# Designing a minibinder against an Acetobacter Panacea domain protein

The target was the antitoxin SocA-like Panacea domain-containing protein from Acetobacter.

Target sequence: MADVKEVAKWFLAAVDRQSGEAITHLKLQKLIYYAQAWYLALEKQALFPDHLEAWAHGPVCRAVYETYRDYGWDALPAPDDGIDLLQCEIDHLEMVMDAYGDMSAKKLEHLTHREEPWMEARGDLPAEARCNKKISQSTMASFYTQVYQSAQADG

Starting minibinder: MRKINMTDLYLVAVYQIIALLADRDDEEARRSRRRLLDLARRIEASGGRDPALWREIKRELNAQ

Predicted starting complex, target first:
């Protein structure tokens, strides 16, 4: 399994800062969520051992939150040290970045709010309610497997 | 496990956005859904190797 902090560093390193692009904490969390979700669906195992929690603005990995919380609303910096990931993990993160990396944090939040894993963890809670319940990895695996299979059947 | 085709994940992301747009009942959302569906079919027909089609999809997504 990968260290989720190395996954976070990879996404921060992948941002094209020379073009003026930036990444906020909210967007980083959504990319990390989809990295885990698609690894569970496609590789049949977790990418990292950490759980995602069903916060009001979408899924959050607490370890990543604690690492970057002091940046507040500011853009997150590129890492200044090496990244320790296997090539197969990097290949996976490249696919995730290609698919979701140009979507706004708000659009990614809307996607997660409509999808079973986040909704299941929220239950009957109002959309704005505070919640730290863990999102089921088995629900993530089954839901995104079905999404993938539906896309292939239509194609 | 079979290696995942990049085109497949791009198409999944497009279908996620099409589903999101289905909740809106305005002309812009309907037009965007039709255009995204057309672009998805063209990517499938081209085997996913046309960066210009992916740029059109991303442009359409950013218009929302």
């Amino acid at each position: 399994m990968a260290d989720v902090k190395e996954v976070a560093k990879w996404f921060l390193a992948a941002v094209d800062r020379q073009s003026g692009e930036a990444i906020t904490h909210l967007k980083l969390q959504k990319l990390i969520y989809y990295a885990q979700a698609w690894y569970l669906a496609l590789e049949k195992q977790a990418l990292f051992p950490d759980h995602l929690e069903a916060w009001a603005h979408g899924p959050v990995c607490r370890a990543v939150y604690e690492t970057y919380r002091d940046y507040g609303w500011d853009a997150l910096p590129a890492p200044d040290d090496g990244i320790d990931l296997l090539q197969c993990e990097i290949d996976h993160l490249e696919m995730v970045m290609d698919a979701y990396g140009d979507m706004s944090a708000k659009k990614l939040e809307h996607l997660t709010h409509r999808e079973e894993p986040w909704m299941e963890a929220r239950g009957d809670l109002p959309a704005e309610a505070r919640c730290n319940k863990k999102i089921s990895q088995s629900t993530m695996a089954s839901f995104y497997t079905q999404v993938y299979q539906s896309a292939q059947a239509d194609g | 496990m079979r290696k995942i085709n990049m085109t497949d994940l791009y198409l999944v992301a497009v279908y996620q956005i099409i589903a999101l747009l289905a909740d809106r009942d305005d002309e812009e959302a309907r037009r965007s859904r039709r255009r995204l569906l057309d672009l998805a079919r063209r990517i499938e027909a081209s085997g996913g190797r046309d960066p210009a089609l992916w740029r059109e999809i991303k442009r359409e997504l950013n218009a929302q």

All structures and binding outcomes here came from computed predictions, and none was measured.

## The binder's helices and N-terminal loop

The first design combined Asp23→Tyr in the binder's helix 1 with Lys58→Met in helix 3. Set against the starting sequence, which served as the current lead, it was predicted to bind less well. Both changes traded a charge for an uncharged, greasier side chain. Neither sequence could be placed reliably on the target, so contacts could not explain the drop, and the pair was discarded.

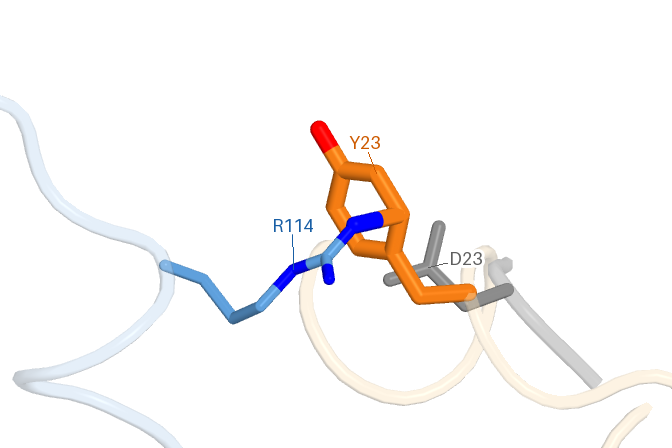
Asp23→Tyr is shown with the target's Arg114, with the old side chain in gray, the new one in orange and target residues in blue. In every panel, a dashed line is a polar contact in that particular model; the text goes by what most predictions agree on, which may be fewer bonds.

Met1→Val, at the tip of the binder's N-terminal loop, left the predicted stability of the complex about the same. One hydrophobic residue had replaced another, and the binder still had no well-defined position on the target. Met1 stayed.

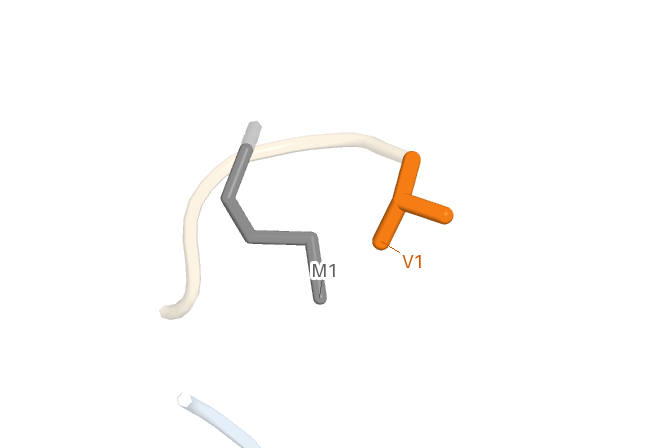
Met1→Val is shown with the old binder laid onto the new pose and no target residue near enough to draw.

For Gln16→Phe in helix 1, the computed verdict was weaker binding. An amide able to donate and accept hydrogen bonds had become a bulky aromatic ring. With the docking uncertain both before and after, there was no telling whether size or polarity mattered, and Gln16 was retained.

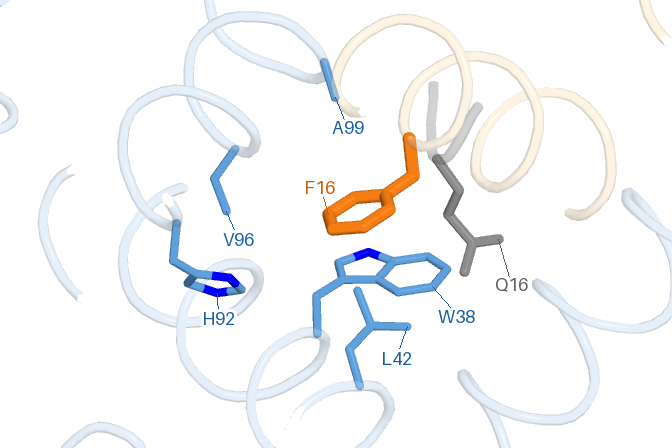
Gln16→Phe is shown with the target's Trp38, Leu42, His92, Val96 and Ala99, with the old binder laid onto the new pose.

With Arg2→Leu in the N-terminal loop and Glu44→Asn in helix 2, the binder was expected to hold the target much as before. This model did offer contacts to read: Leu2 lay against the target's Tyr148, and Asn44 against its Gly155. Leucine is a reasonable partner for an aromatic ring, but these contacts brought no clear benefit, so the starting sequence remained the current lead.

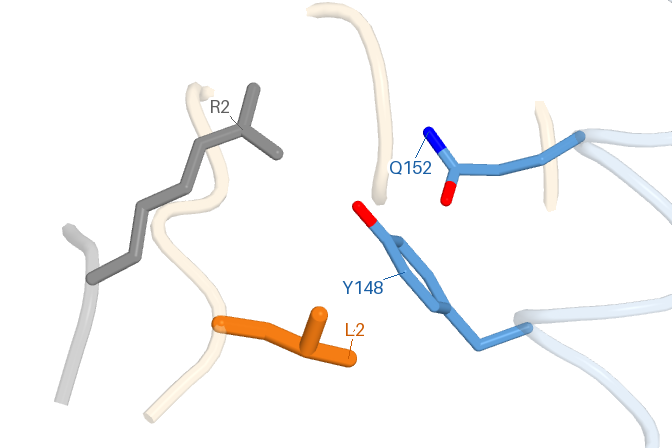
Arg2→Leu is shown with the target's Tyr148 and Gln152.

## The faces of helices 1 and 3

The next design paired Ile17→Phe in helix 1 with Asn62→Arg in helix 3, and its predicted binding was superior to that of the current lead. Where the starting binder had lacked a dependable placement, Phe17 now rested against the target's Met103 and Lys107. Arg62 formed salt bridges with the target's Glu21 and Asp102, and also leaned against Asp102.

Both changes made chemical sense. A phenyl ring can cover a methionine and the hydrocarbon stem of a lysine, while arginine has the reach and charge to engage neighboring carboxylates. Their separate contributions were unknown because they arrived together. Both were carried forward in the new current lead.

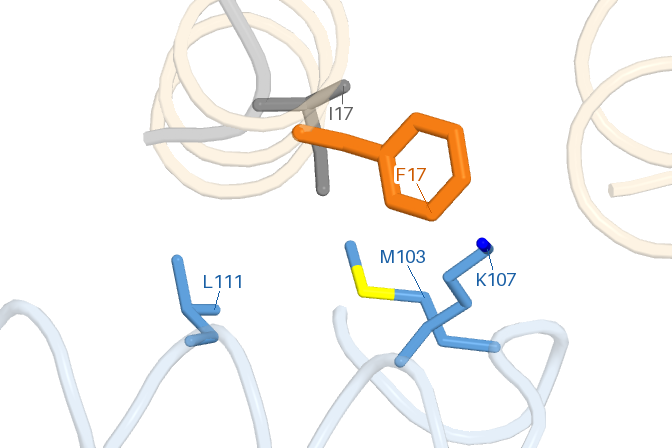
Ile17→Phe is shown with the target's Met103, Lys107 and Leu111.

Leu9→Glu in helix 1, together with Lys58→Glu in helix 3, greatly destabilized the modelled complex. In the current lead, Leu9 sat against a hydrophobic patch formed by the target's Trp38, Met95 and Ala99, while Lys58 made salt bridges with its Asp98 and Asp102. The variant could no longer be docked with confidence. A carboxylate on a greasy patch and another facing aspartates could each have been costly, and neither change was kept.

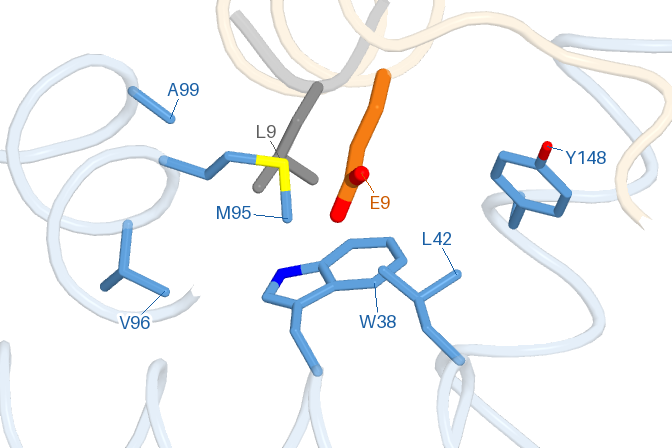
Leu9→Glu is shown with target residues including Trp38, Met95 and Ala99, with the variant laid onto the earlier design's pose.

The verdict on Asp8→Ser in helix 1 with Arg62→Tyr in helix 3 was that predicted binding worsened. Asp8 had only grazed the target's Gln152, whereas Arg62 had been paired with Glu21 and Asp102. The variant's placement was uncertain. Losing the positive charge at position 62 seemed the likelier cause, although the serine could not be cleared of blame. The current lead stood.

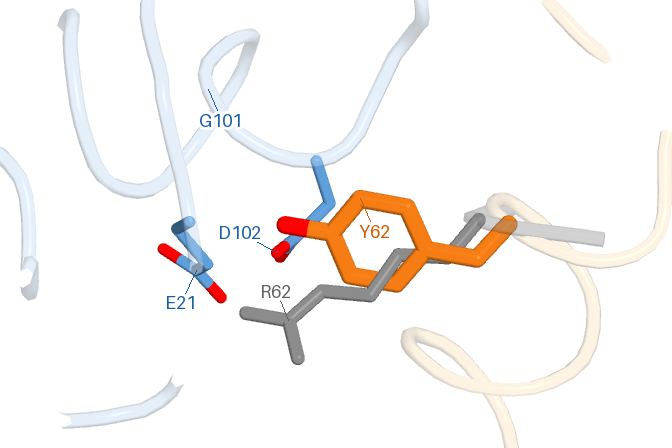
Arg62→Tyr is shown with the target's Glu21, Gly101 and Asp102, with the variant laid onto the earlier design's pose.

Once Leu9→Asn and Ala19→Leu were introduced in helix 1, the binder was predicted to hold the target far more loosely. Ala19 had made only a glancing contact with the target's Arg114, while Leu9 had covered Trp38, Met95 and Ala99. No reliable binding geometry remained. Asparagine is close to leucine in size and carries no charge, so polarity alone may have been unwelcome on that patch, though extra bulk at position 19 could also have contributed. Both changes were dropped.

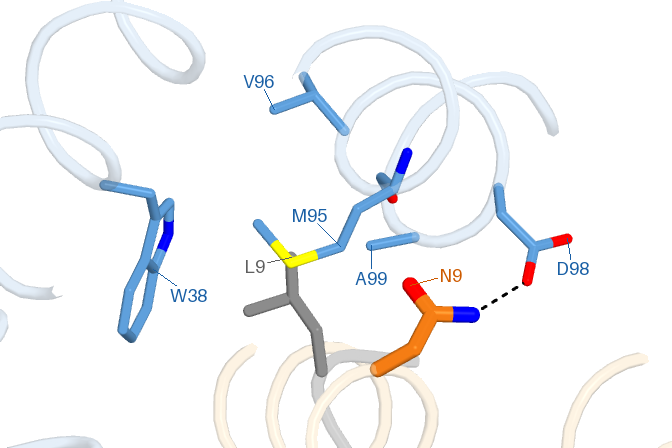
Leu9→Asn is shown with the target's Trp38, Met95, Val96, Asp98 and Ala99.

Another helix 1 design, Ala13→Ser with Leu20→Arg, was far inferior to the current lead in computed binding. Ala13 had fitted against the target's Ala99 and Tyr100, and Leu20 against its Lys107 and His110. The variant lost that defined arrangement and was set aside. Serine may have put a hydroxyl where a plain methyl fitted better, and arginine may have been repelled by Lys107. The original Leu20 contact illustrated a useful point: basic residues can offer nonpolar surface through their stems and rings, while still being poor neighbors for another positive charge.

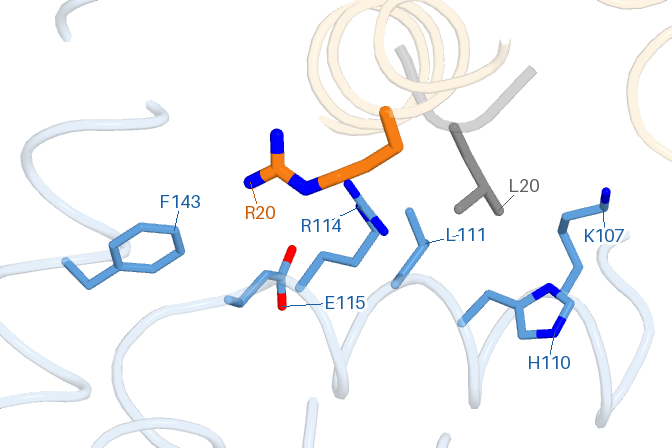
Leu20→Arg is shown with target residues including Lys107, His110, Leu111 and Arg114.

Leu61→Ile, alone in helix 3, greatly stabilized the predicted complex. Leu61 had touched the target's Asp102, and Ile61 kept that contact while also reaching Met103. Elsewhere on the binder, Gln16 settled against the target's Tyr100, and Gln64 gained a backbone hydrogen bond to its Lys107.

Leucine and isoleucine have the same atoms, but isoleucine branches closer to the backbone. That shape probably suited the surface around Met103, and the gains at other positions suggested that the whole binder had seated a little differently. This design became the current lead.

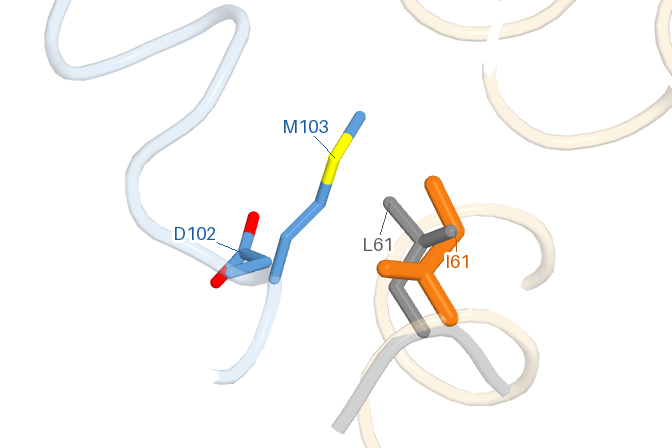
Leu61→Ile is shown with the target's Asp102 and Met103.

## The N-terminal end of helix 1 and its neighbors

For Leu9→Arg on its own, the verdict was much worse predicted binding. Leucine's contacts with the target's Trp38, Met95 and Ala99 gave way to a model with no trustworthy placement. This design isolated position 9, which the glutamate and asparagine designs had not. Acidic, neutral polar and basic replacements had now all accompanied large losses, so the simplest inference was that the patch needed a hydrophobic partner. Leu9 stayed.

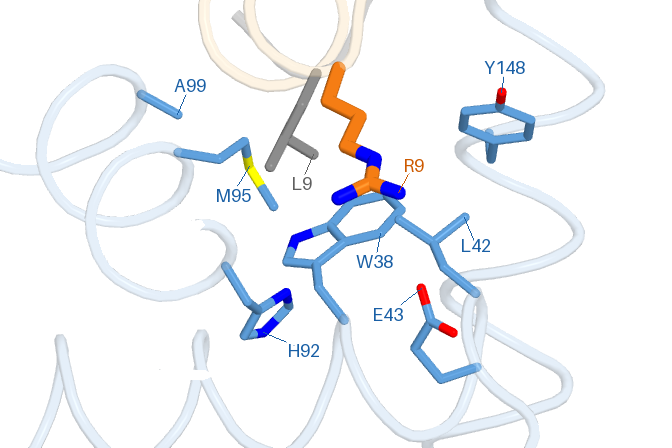
Leu9→Arg is shown with target residues including Trp38, Leu42, Met95 and Ala99.

With Val12→Ala in helix 1 and Lys58→Met in helix 3, the binder was expected to bind far more weakly. Val12 had nestled against the target's Trp38 and Tyr148, and Lys58 had formed a salt bridge with its Asp102. The variant had no settled position and was not kept. Alanine may have left a gap beside the aromatic rings, while methionine preserved much of lysine's length but removed its charge. Either could have accounted for the loss.

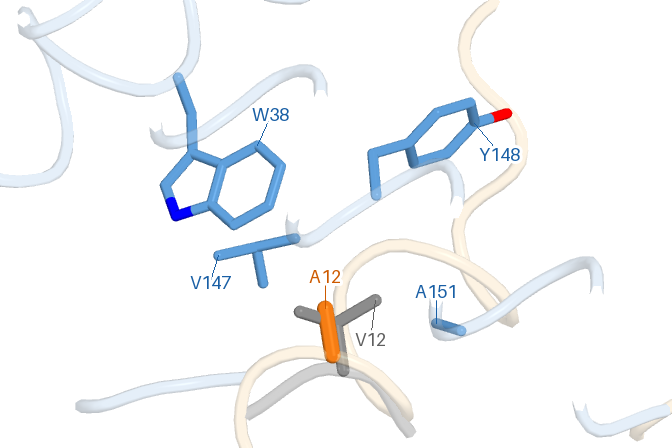
Val12→Ala is shown with the target's Trp38, Val147, Tyr148 and Ala151.

Val12→Met in helix 1 was then combined with Ile61→Asn in helix 3, and modelled binding fell far below that of the current lead. The docking became unreliable, leaving no firm counterpart to Val12's contacts with the target's Trp38 and Tyr148 or Ile61's with Asp102 and Met103. Methionine may have been too long for a space that suited valine, and asparagine put a polar group where hydrophobic shape had already mattered. Both were discarded. Since each replacement of Val12 had come with a second change, a strict need for valine remained unproven.

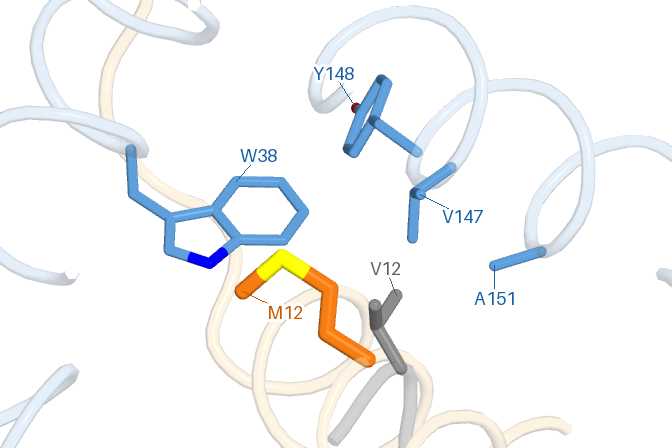
Val12→Met is shown with the target's Trp38, Val147, Tyr148 and Ala151.

Arg2→Leu in the N-terminal loop, this time with Tyr10→Arg in helix 1, stabilized the predicted complex. Arg2 had made no lasting contact, whereas Leu2 lay against the target's Tyr148. Tyr10 had only brushed the target's Asp98 and Ala99, while Arg10 pressed against both and formed a salt bridge with Asp98. Nearby, the binder's Lys3 gained a backbone hydrogen bond to Tyr148, and its Met6 came to rest against the target's Glu94.

The leucine plausibly helped anchor the loop, and the arginine supplied another positive charge to an acidic stretch. Leu2 had appeared earlier without a clear gain, but in a different background and with a different partner change, so the credit could not be given to Arg10 alone. Both changes went into the new current lead.

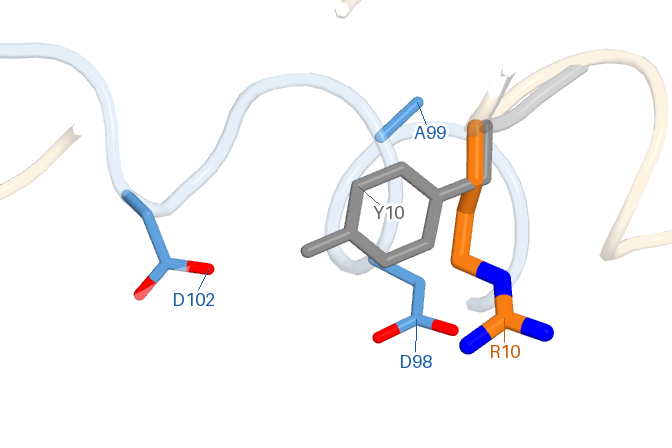
Tyr10→Arg is shown with the target's Asp98, Ala99 and Asp102.

## Helix 3 opposite the target's aspartates

For Met1→Gln in the N-terminal loop with Lys58→Arg in helix 3, the verdict was that predicted binding held steady. Neither residue at position 1 engaged the target consistently. Lys58 had formed salt bridges with the target's Asp98 and Asp102, and Arg58 kept only the Asp102 pairing. The binder also lost the contacts of Ile4 with the target's Leu42 and of Met6 with its Glu94. Retaining the positive charge may have made the swap tolerable, but with no advantage the current lead was unchanged.

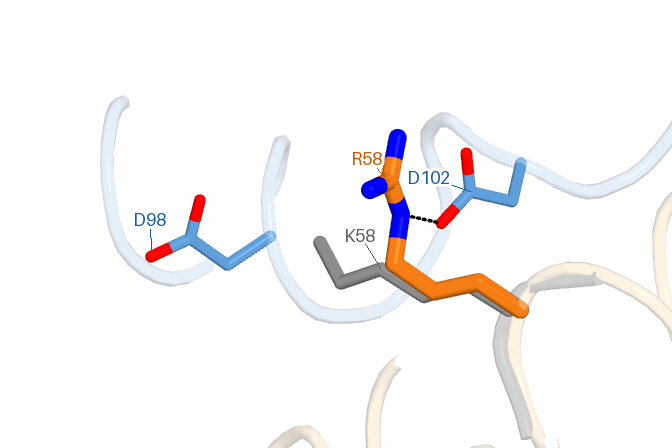
Lys58→Arg is shown with the target's Asp98 and Asp102.

With Lys58→Arg and Arg59→Ala, both in helix 3, the binder was predicted to bind about as before. Position 59 had no persistent target contact as either residue. Arg58 still touched the target's Asp102 but made no salt bridge, and the binder's Lys3 and Asp8 lost their hydrogen bonds to Tyr148, with Asp8 also losing its packing there. The contacts did not explain why those losses cost so little, and they cautioned against treating any particular salt bridge at position 58 as essential. This pair was not kept.

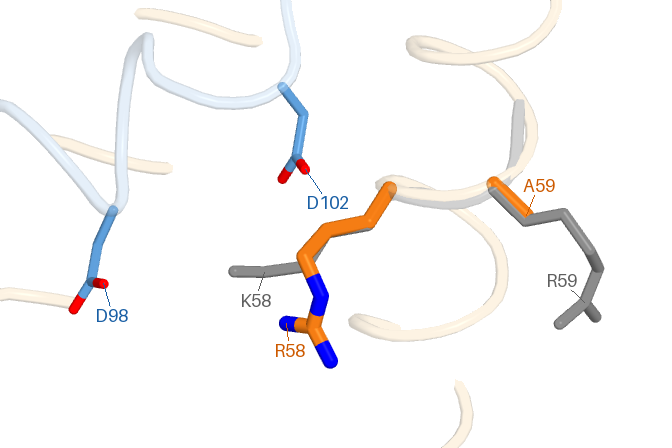
Lys58→Arg, from the design that also carried Arg59→Ala, is shown with the target's Asp98 and Asp102.

## The complete interface

The best design overall carried Arg2→Leu, Tyr10→Arg, Ile17→Phe, Leu61→Ile and Asn62→Arg. It was predicted to bind far better than the starting sequence, with a confidently modelled interface.

Final minibinder: MLKINMTDLRLVAVYQFIALLADRDDEEARRSRRRLLDLARRIEASGGRDPALWREIKREIRAQ

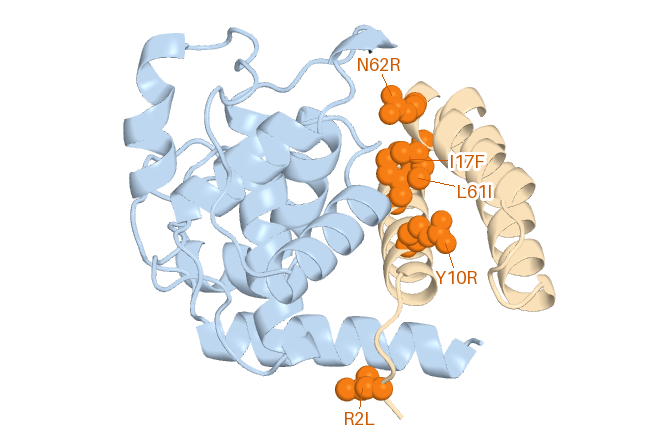
The whole final complex is shown with the target in pale blue, the binder in pale orange and the side chains that differ from the start as orange spheres.

The predictions favored a mostly hydrophobic face along the binder's helix 1. The best-supported requirement was a nonpolar residue at position 9, where leucine covered the target's Trp38, Met95, Val96 and Ala99. Beside it, compact Val12 met Trp38, Tyr148 and Ala151, and small Ala13 fitted against Ala99 and Tyr100. Phe17 and Leu20 extended that face across the target's Met103, Lys107, His110 and Leu111. At its ends, Leu2 lay on Tyr148 and Asp23 paired with Arg114, while in the middle, polar Gln16 hydrogen-bonded to the target's Tyr100 and Glu115.

On helix 3, the predictions clearly preferred isoleucine to leucine at position 61, against the target's Asp102 and Met103. They also favored designs with positive side chains at binder positions 10, 58 and 62, facing the target's Glu21, Asp98 and Asp102, with lysine or arginine acceptable at 58. Positions 1 and 59 appeared tolerant.

The clearest thing to avoid was a charged or polar residue at position 9. With less certainty, the predictions also argued against resizing Val12, putting an aromatic ring at 16, making 13 or 61 polar, placing a positive charge at 20, or removing one from 58 or 62.